Side-chain replacements in a minibinder for peptidoglycan-associated lipoprotein

The target is the peptidoglycan-associated lipoprotein of Pseudomonas putida. The site is a mostly helical surface with an adjoining loop, mixing nonpolar and charged side chains.

Target sequence: CSSKGGDNAGEGAAVDPNAGYGANTGAVDGSLSEEAALRAITTFYFEYDSSDLKPEAMRALDVHAKDLKANGNRVVLEGNTDERGTREYNMALGERRAKAVQRYLVLQGVSPAQLELVSYGEERPVATGNDEQSWAQNRRVELRK

Starting binder, 86 residues: SAKGLSRAELRRRMRRLADQARSLRDMAREEGDRELAREIQRFLREVEGVRPGDYADALDDLERRYAELAREFMRRNPHKYPYALQ

Here is the predicted structure of the unmutated complex.
């Protein structure tokens, strides 16, 4: 399990730890079970004021890249921030986050033509508390079909 | 394998490859990696110079070579792509 999944209950999109506790199934090819769990992750989280992809996001994006190369579908990458800072700063940060995801998918072989980038900055929060739990949920890129 | 693809599919994949190469070149330029950016630019010109009748024969090799350039870009930027060092 990634350390992020273990430390943050709010990141329920992390790889299911039970895939490893069927532990004896971990001795079987757990990559198929892991791949299905990774495919289900469509929200990618960021640290405060960062547009760096986390390792767990890259693992999930590897699976999405494989799918996108095979099916040719178009998707939208929606960049989001928490509300700290100016609206203008956050529009730019959301764009940088969406671009980081787009660039990684292109490095994995996805066509740029399949990827639309949108930034909402701070305007589309999923949590509205004034605390780290809420802010962490908002610092995200969503991959939408 | 590119053999067996329709002409329309071959054309689409060649266009996608050129788009990918342009994006990778721009990434290398943003990092200040002039050597790699020039290498990608030469590759892009090669892709753009393939005649339609040669697409089926060229596509697999060119896609492999793109993947090698993308891996090299990630290797040169390990703080951004530590996962790629595996």
């Amino acid at each position: 399990c990634s350390s992020k999944g273990g430390d943050n209950a709010g990141e329920g999109a992390a790889v299911d730890p039970n895939a490893g506790y069927g532990a004896n199934t971990g001795a079987v090819d757990g990559s198929l079970s892991e791949e299905a769990a990774l495919r289900a992750i469509t929200t990618f989280y960021f640290e405060y004021d960062s547009s760096d992809l986390k390792p767990e996001a890259m693992r999930a994006l590897d699976v999405h890249a494989k799918d996108l190369k095979a099916n040719g579908n178009r998707v939208v990458l929606e960049g989001n921030t928490d509300e700290r800072g100016t609206r203008e700063y956050n529009m730019a940060l959301g764009e940088r986050r969406a671009k980081a995801v787009q660039r990684y998918l292109v490095l994995q072989g996805v066509s740029p033509a399949q990827l639309e980038l949108v930034s909402y900055g701070e305007e589309r929060p999923v949590a509205t508390g004034n605390d780290e739990q809420s802010w962490a949920q908002n610092r995200r890129v969503e991959l939408r079909k | 394998s590119a053999k067996g693809l329709s002409r329309a599919e071959l054309r689409r994949r060649m266009r996608r490859l050129a788009d990918q190469a342009r994006s990778l070149r721009d990434m290398a330029r943003e990092e200040g990696d002039r050597e790699l950016a020039r290498e990608i630019q030469r590759f892009l010109r090669e892709v753009e110079g393939v005649r339609p009748g040669d697409y089926a024969d060229a596509l697999d090799d060119l896609e492999r070579r793109y993947a090698e350039l993308a891996r090299e870009f990630m290797r040169r930027n390990p703080h951004k792509y530590p996962y790629a060092l595996q």

All structures and effects on binding are a model's presumably reasonable guesses, not measurements. Each candidate is made from the parent sequence, the best design so far, and its replacements carry forward only if it improves on that parent.

Is predicted binding preserved, improved, or reduced following A70V and M74F? Greatly reduced. Ala70 and Met74, in the binder's third helix, both rest against target Leu107, but the candidate has no reliable bound arrangement. Branched valine and rigid phenylalanine may crowd the leucine, though neither can be blamed alone.

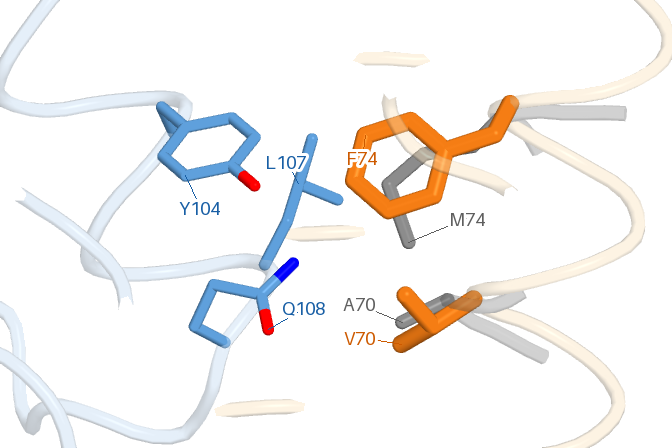
A70V and M74F near target Tyr104, Leu107 and Gln108, with old side chains gray, new ones orange and target residues blue. Only one of the repeated predictions is pictured each time, with dashes for its possible hydrogen bonds; the text follows the consensus of the predictions, so the two can differ.

Which label fits the predicted effect of S23F with A84P: beneficial, detrimental, or neutral? Beneficial, and both carry forward. In the binder's first helix, Ser23 only grazes target Val106 and Pro112, whereas Phe23 lies against both and reaches target Gln102 and Arg103. Binder Met27 gives up target Val106. Binder loop position 84 makes no lasting contact either way, so burial of the ring is the likelier cause, though it is not tested alone.

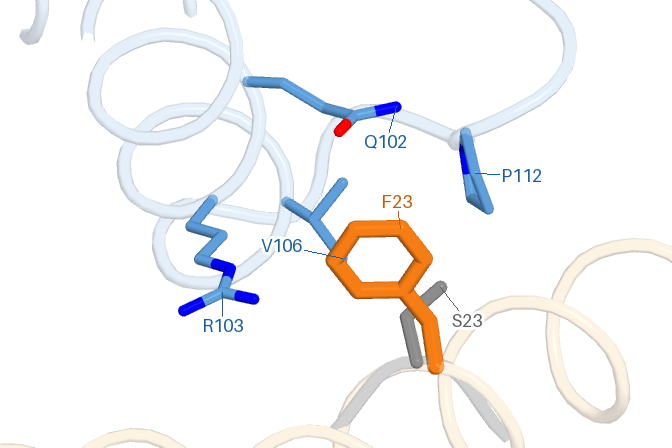
S23F beside target Gln102, Arg103, Val106 and Pro112.

Would one expect the H79D candidate to bind less well than the parent sequence? No, comparable binding is expected. Neither histidine nor aspartate at this binder loop position holds the target, so the new charge presumably matters little. Binder Tyr83 gains contacts without evident benefit.

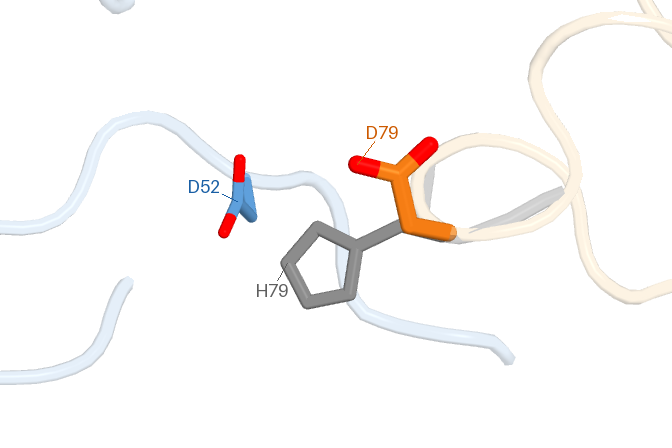
H79D near target Asp52.

In which direction do Y83I and P84R push modelled binding? Nowhere; it stays about level. Ile83 loses the binder loop's tyrosine contact with target Pro55, while binder Arg84 forms a salt bridge with target Asp62. Loss and gain may cancel.

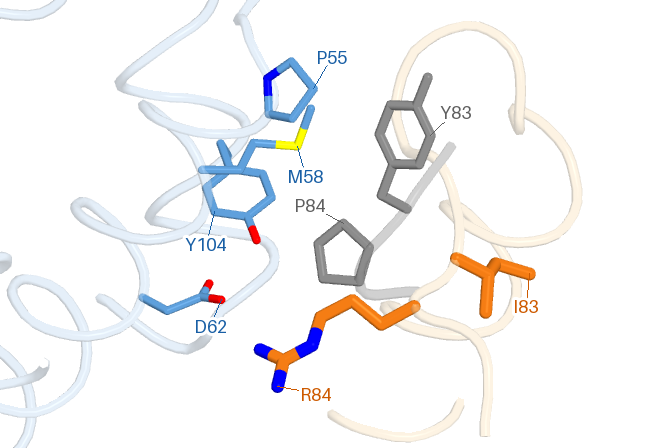
Y83I and P84R with target Pro55, Met58, Asp62 and Tyr104.

What word describes the predicted binding consequence of L24M with M74W? Decline, and a large one. Met24, in the binder's first helix, meets target Leu107 more fully than leucine does. Binder Trp74 keeps its own contact there and adds target Met58 and Tyr104. However, binder Phe23 and Glu30 lose target Arg103, and binder Tyr81 loses target Tyr104, suggesting that the added bulk displaces more useful interactions.

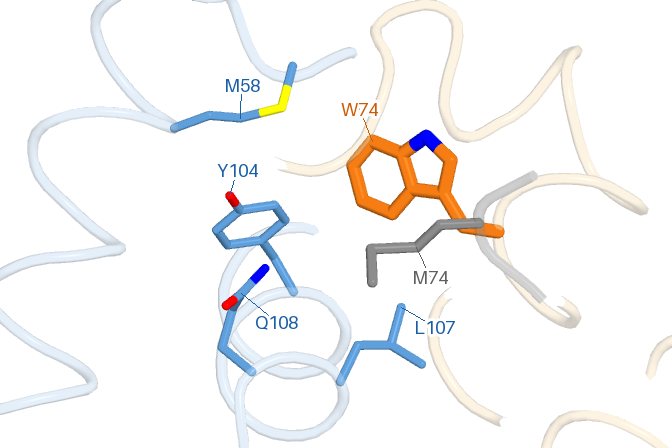
M74W among target Met58, Tyr104, Leu107 and Gln108.

Following D19W, is computed binding preserved, improved, or reduced? Preserved. Asp19, in the binder's first helix, skims target Pro112, while Trp19 rests on target Ala113. The large ring may be too exposed to add much.

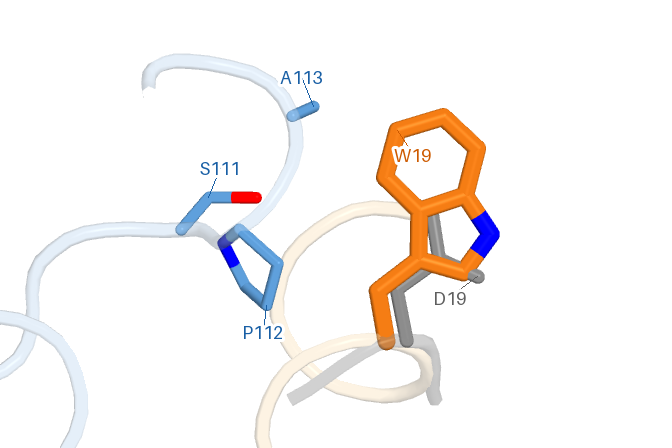
D19W beside target Ser111, Pro112 and Ala113.

Is A70V with F73Q predicted to be beneficial, detrimental, or neutral? Severely detrimental. In the binder's third helix, Val70 still meets target Leu107, but polar Gln73 loses the ring's contact with it. The binder shifts, and its Met27 also leaves that leucine. A disrupted nonpolar enclosure is a plausible cause, and either replacement may contribute.

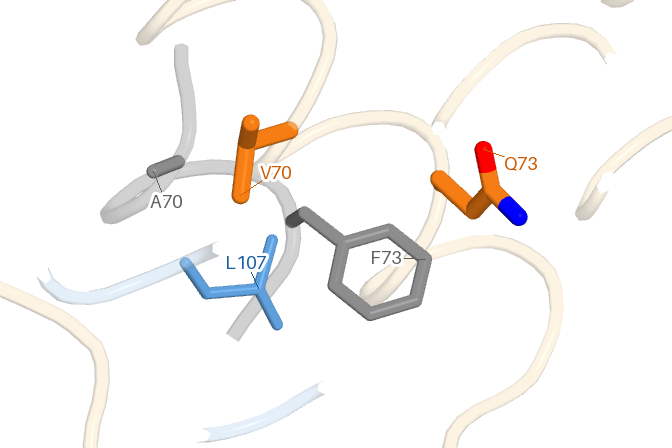
A70V and F73Q around target Leu107.

Is weaker binding predicted for R16Y with F23T than for the parent sequence? No, similar binding is predicted. In the binder's first helix, Thr23 keeps only target Val106 from the ring's partners. Binder Tyr16 retains arginine's contact with target Ser111 and adds target Ala113 and Gln114, perhaps offsetting the loss.

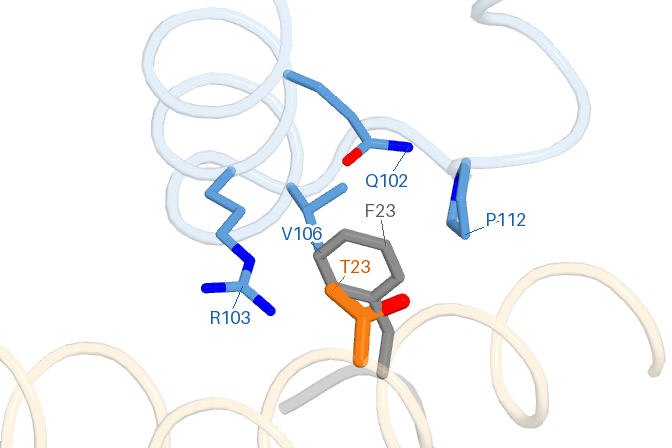
F23T beside target Gln102, Arg103, Val106 and Pro112.

Which way do A21T and I40V push predicted binding? Slightly upward, and both join the parent sequence. These positions, in the binder's first and second helices, have no lasting target contact before or after. Binder Gln20 trades packing against target Ser111 for target Gly109, but the contacts do not clearly explain the gain.

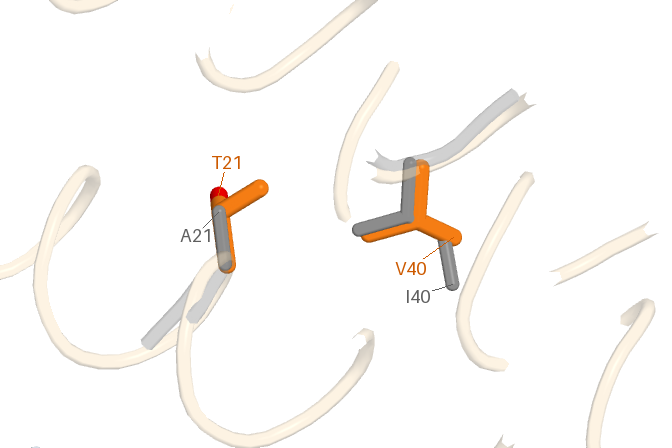
A21T and I40V, with no target residue close enough to draw.

What is the modelled binding consequence of F23G with L85F? None, or nearly none. Binder Gly23 has no ring and only brushes target Val106 and Pro112. In the binder's loop, Phe85 reaches target Pro55, Met58 and Arg59, where leucine holds nothing. One aromatic patch may compensate for the other.

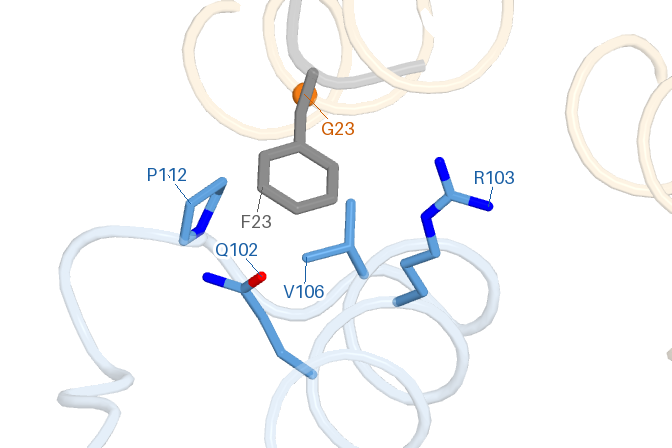
F23G beside target Gln102, Arg103, Val106 and Pro112.

Is expected binding preserved, improved, or reduced after D19M and E30Q? Preserved. In the binder's first helix, Met19 keeps target Pro112 and adds target Ala113, while uncharged Gln30 forfeits the salt bridge to target Arg103. Perhaps the bridge is worth little, or the added nonpolar contact repays it.

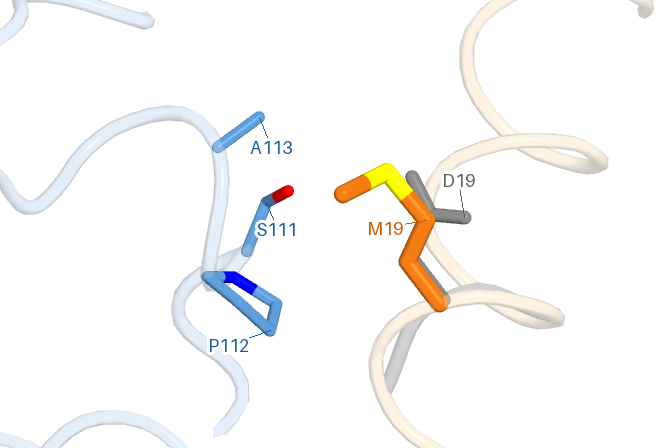
D19M near target Ser111, Pro112 and Ala113.

Are M27Q and Y81R together predicted to be beneficial, detrimental, or neutral? Strongly detrimental. In the parent sequence, first-helix Met27 lies against target Arg103 and Leu107, and loop Tyr81 against target Tyr104 and Leu107. The candidate cannot be placed on the target with confidence. Polar and charged side chains probably suit this largely nonpolar patch poorly, though their separate effects are unknown.

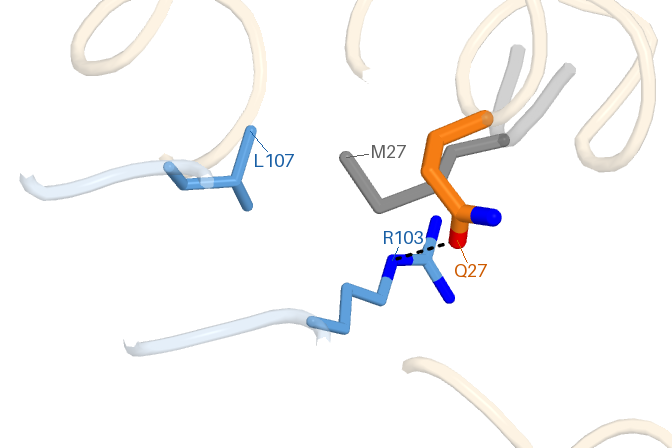
M27Q beside target Arg103 and Leu107.

Would one expect A70V with K80H to bind less well than the parent sequence? Yes, weaker binding is predicted. Binder loop residue Lys80 sits near the similarly charged target Arg103, and histidine should ease that repulsion while only grazing target Asp52 and Met58. Binder Val70 keeps target Leu107, but binder Tyr66 loses its hydrogen bond to the backbone of target Val106. Crowding by valine would fit all the A70V outcomes, although none isolates it.

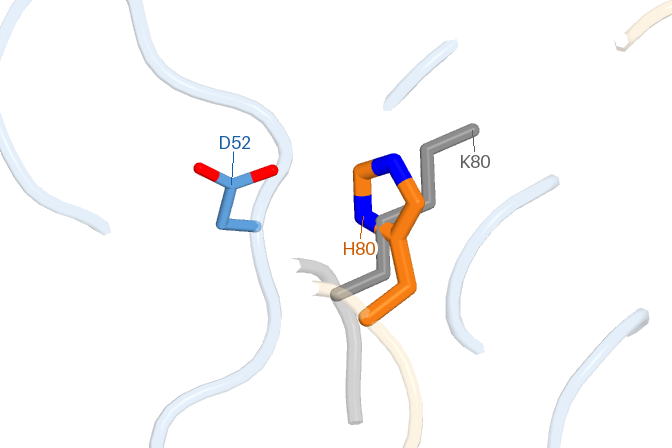
K80H near target Asp52.

In which direction does Q20A move computed binding? Slightly upward, so it carries forward. Gln20, in the binder's first helix, contacts target Val106 and hydrogen-bonds to the backbone of target Gly109, whereas alanine hardly reaches the surface. Binder Arg16 now meets target Lys69, and binder Asp19 hydrogen-bonds to target Ser111. A smaller side chain may let these neighbors settle more favorably.

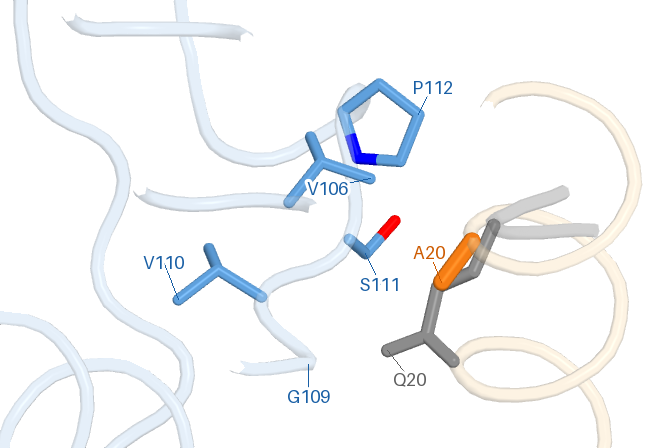
Q20A facing target Val106, Gly109, Val110, Ser111 and Pro112.

What word sums up the predicted binding consequence of F23T alone? Decline, probably. Binder Thr23 keeps target Val106 but loses target Gln102, Arg103 and Pro112. This suggests that the ring is useful and that accompanying replacements mask its loss in earlier candidates.

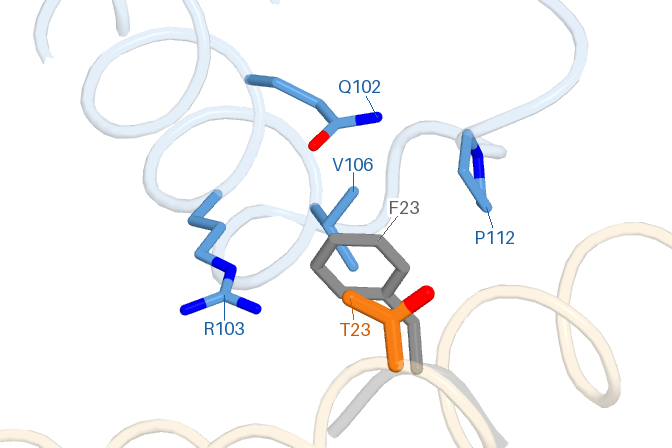
F23T with target Gln102, Arg103, Val106 and Pro112.

Is modelled binding preserved, improved, or reduced following A20N and R51G? Preserved. Binder Asn20 restores the hydrogen bond to the backbone of target Gly109, but the contacts that binder Arg16 and Asp19 gain with alanine disappear, possibly an even trade. Binder loop position 51 has no lasting target contact in either form.

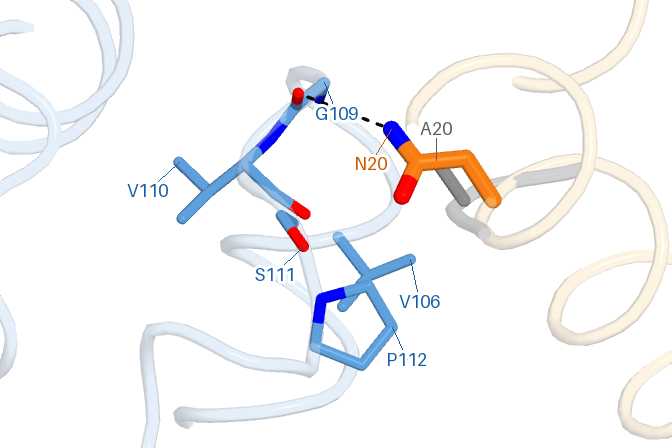
A20N facing target Val106, Gly109, Val110, Ser111 and Pro112.

The best design overall carries Q20A, A21T, S23F, I40V and A84P, and is predicted to bind far better than the start.

Final sequence: SAKGLSRAELRRRMRRLADATRFLRDMAREEGDRELAREVQRFLREVEGVRPGDYADALDDLERRYAELAREFMRRNPHKYPYPLQ

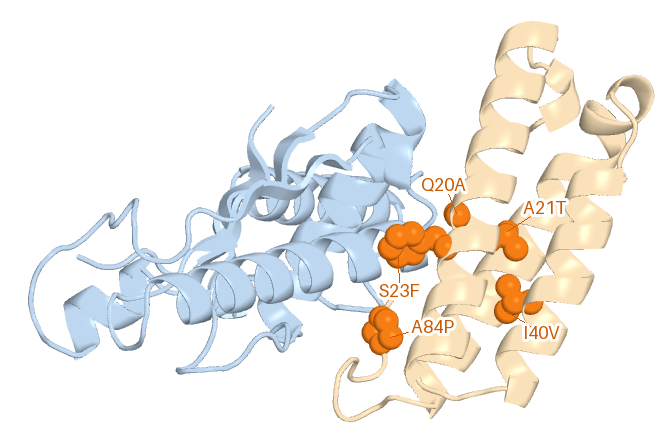
The final complex, with the target pale blue, the binder pale orange and side chains that differ from the start as orange spheres.

The predictions favor a nonpolar enclosure of target Leu107 by binder Met27, Ala70, Phe73, Met74 and Tyr81. They also favor an aromatic ring at binder position 23, over target Val106 and Pro112, and slightly prefer alanine at position 20. Around this core, binder Arg16, Asp19 and Tyr66 supply hydrogen bonds, and binder Glu30 and Glu31 pair with target Arg103, although positions 16, 19 and 30 appear tolerant of change. What the predictions discourage is added bulk at binder positions 70 and 74 or strongly polar side chains at 27, 73 and 81, with the caution that this evidence comes entirely from paired replacements.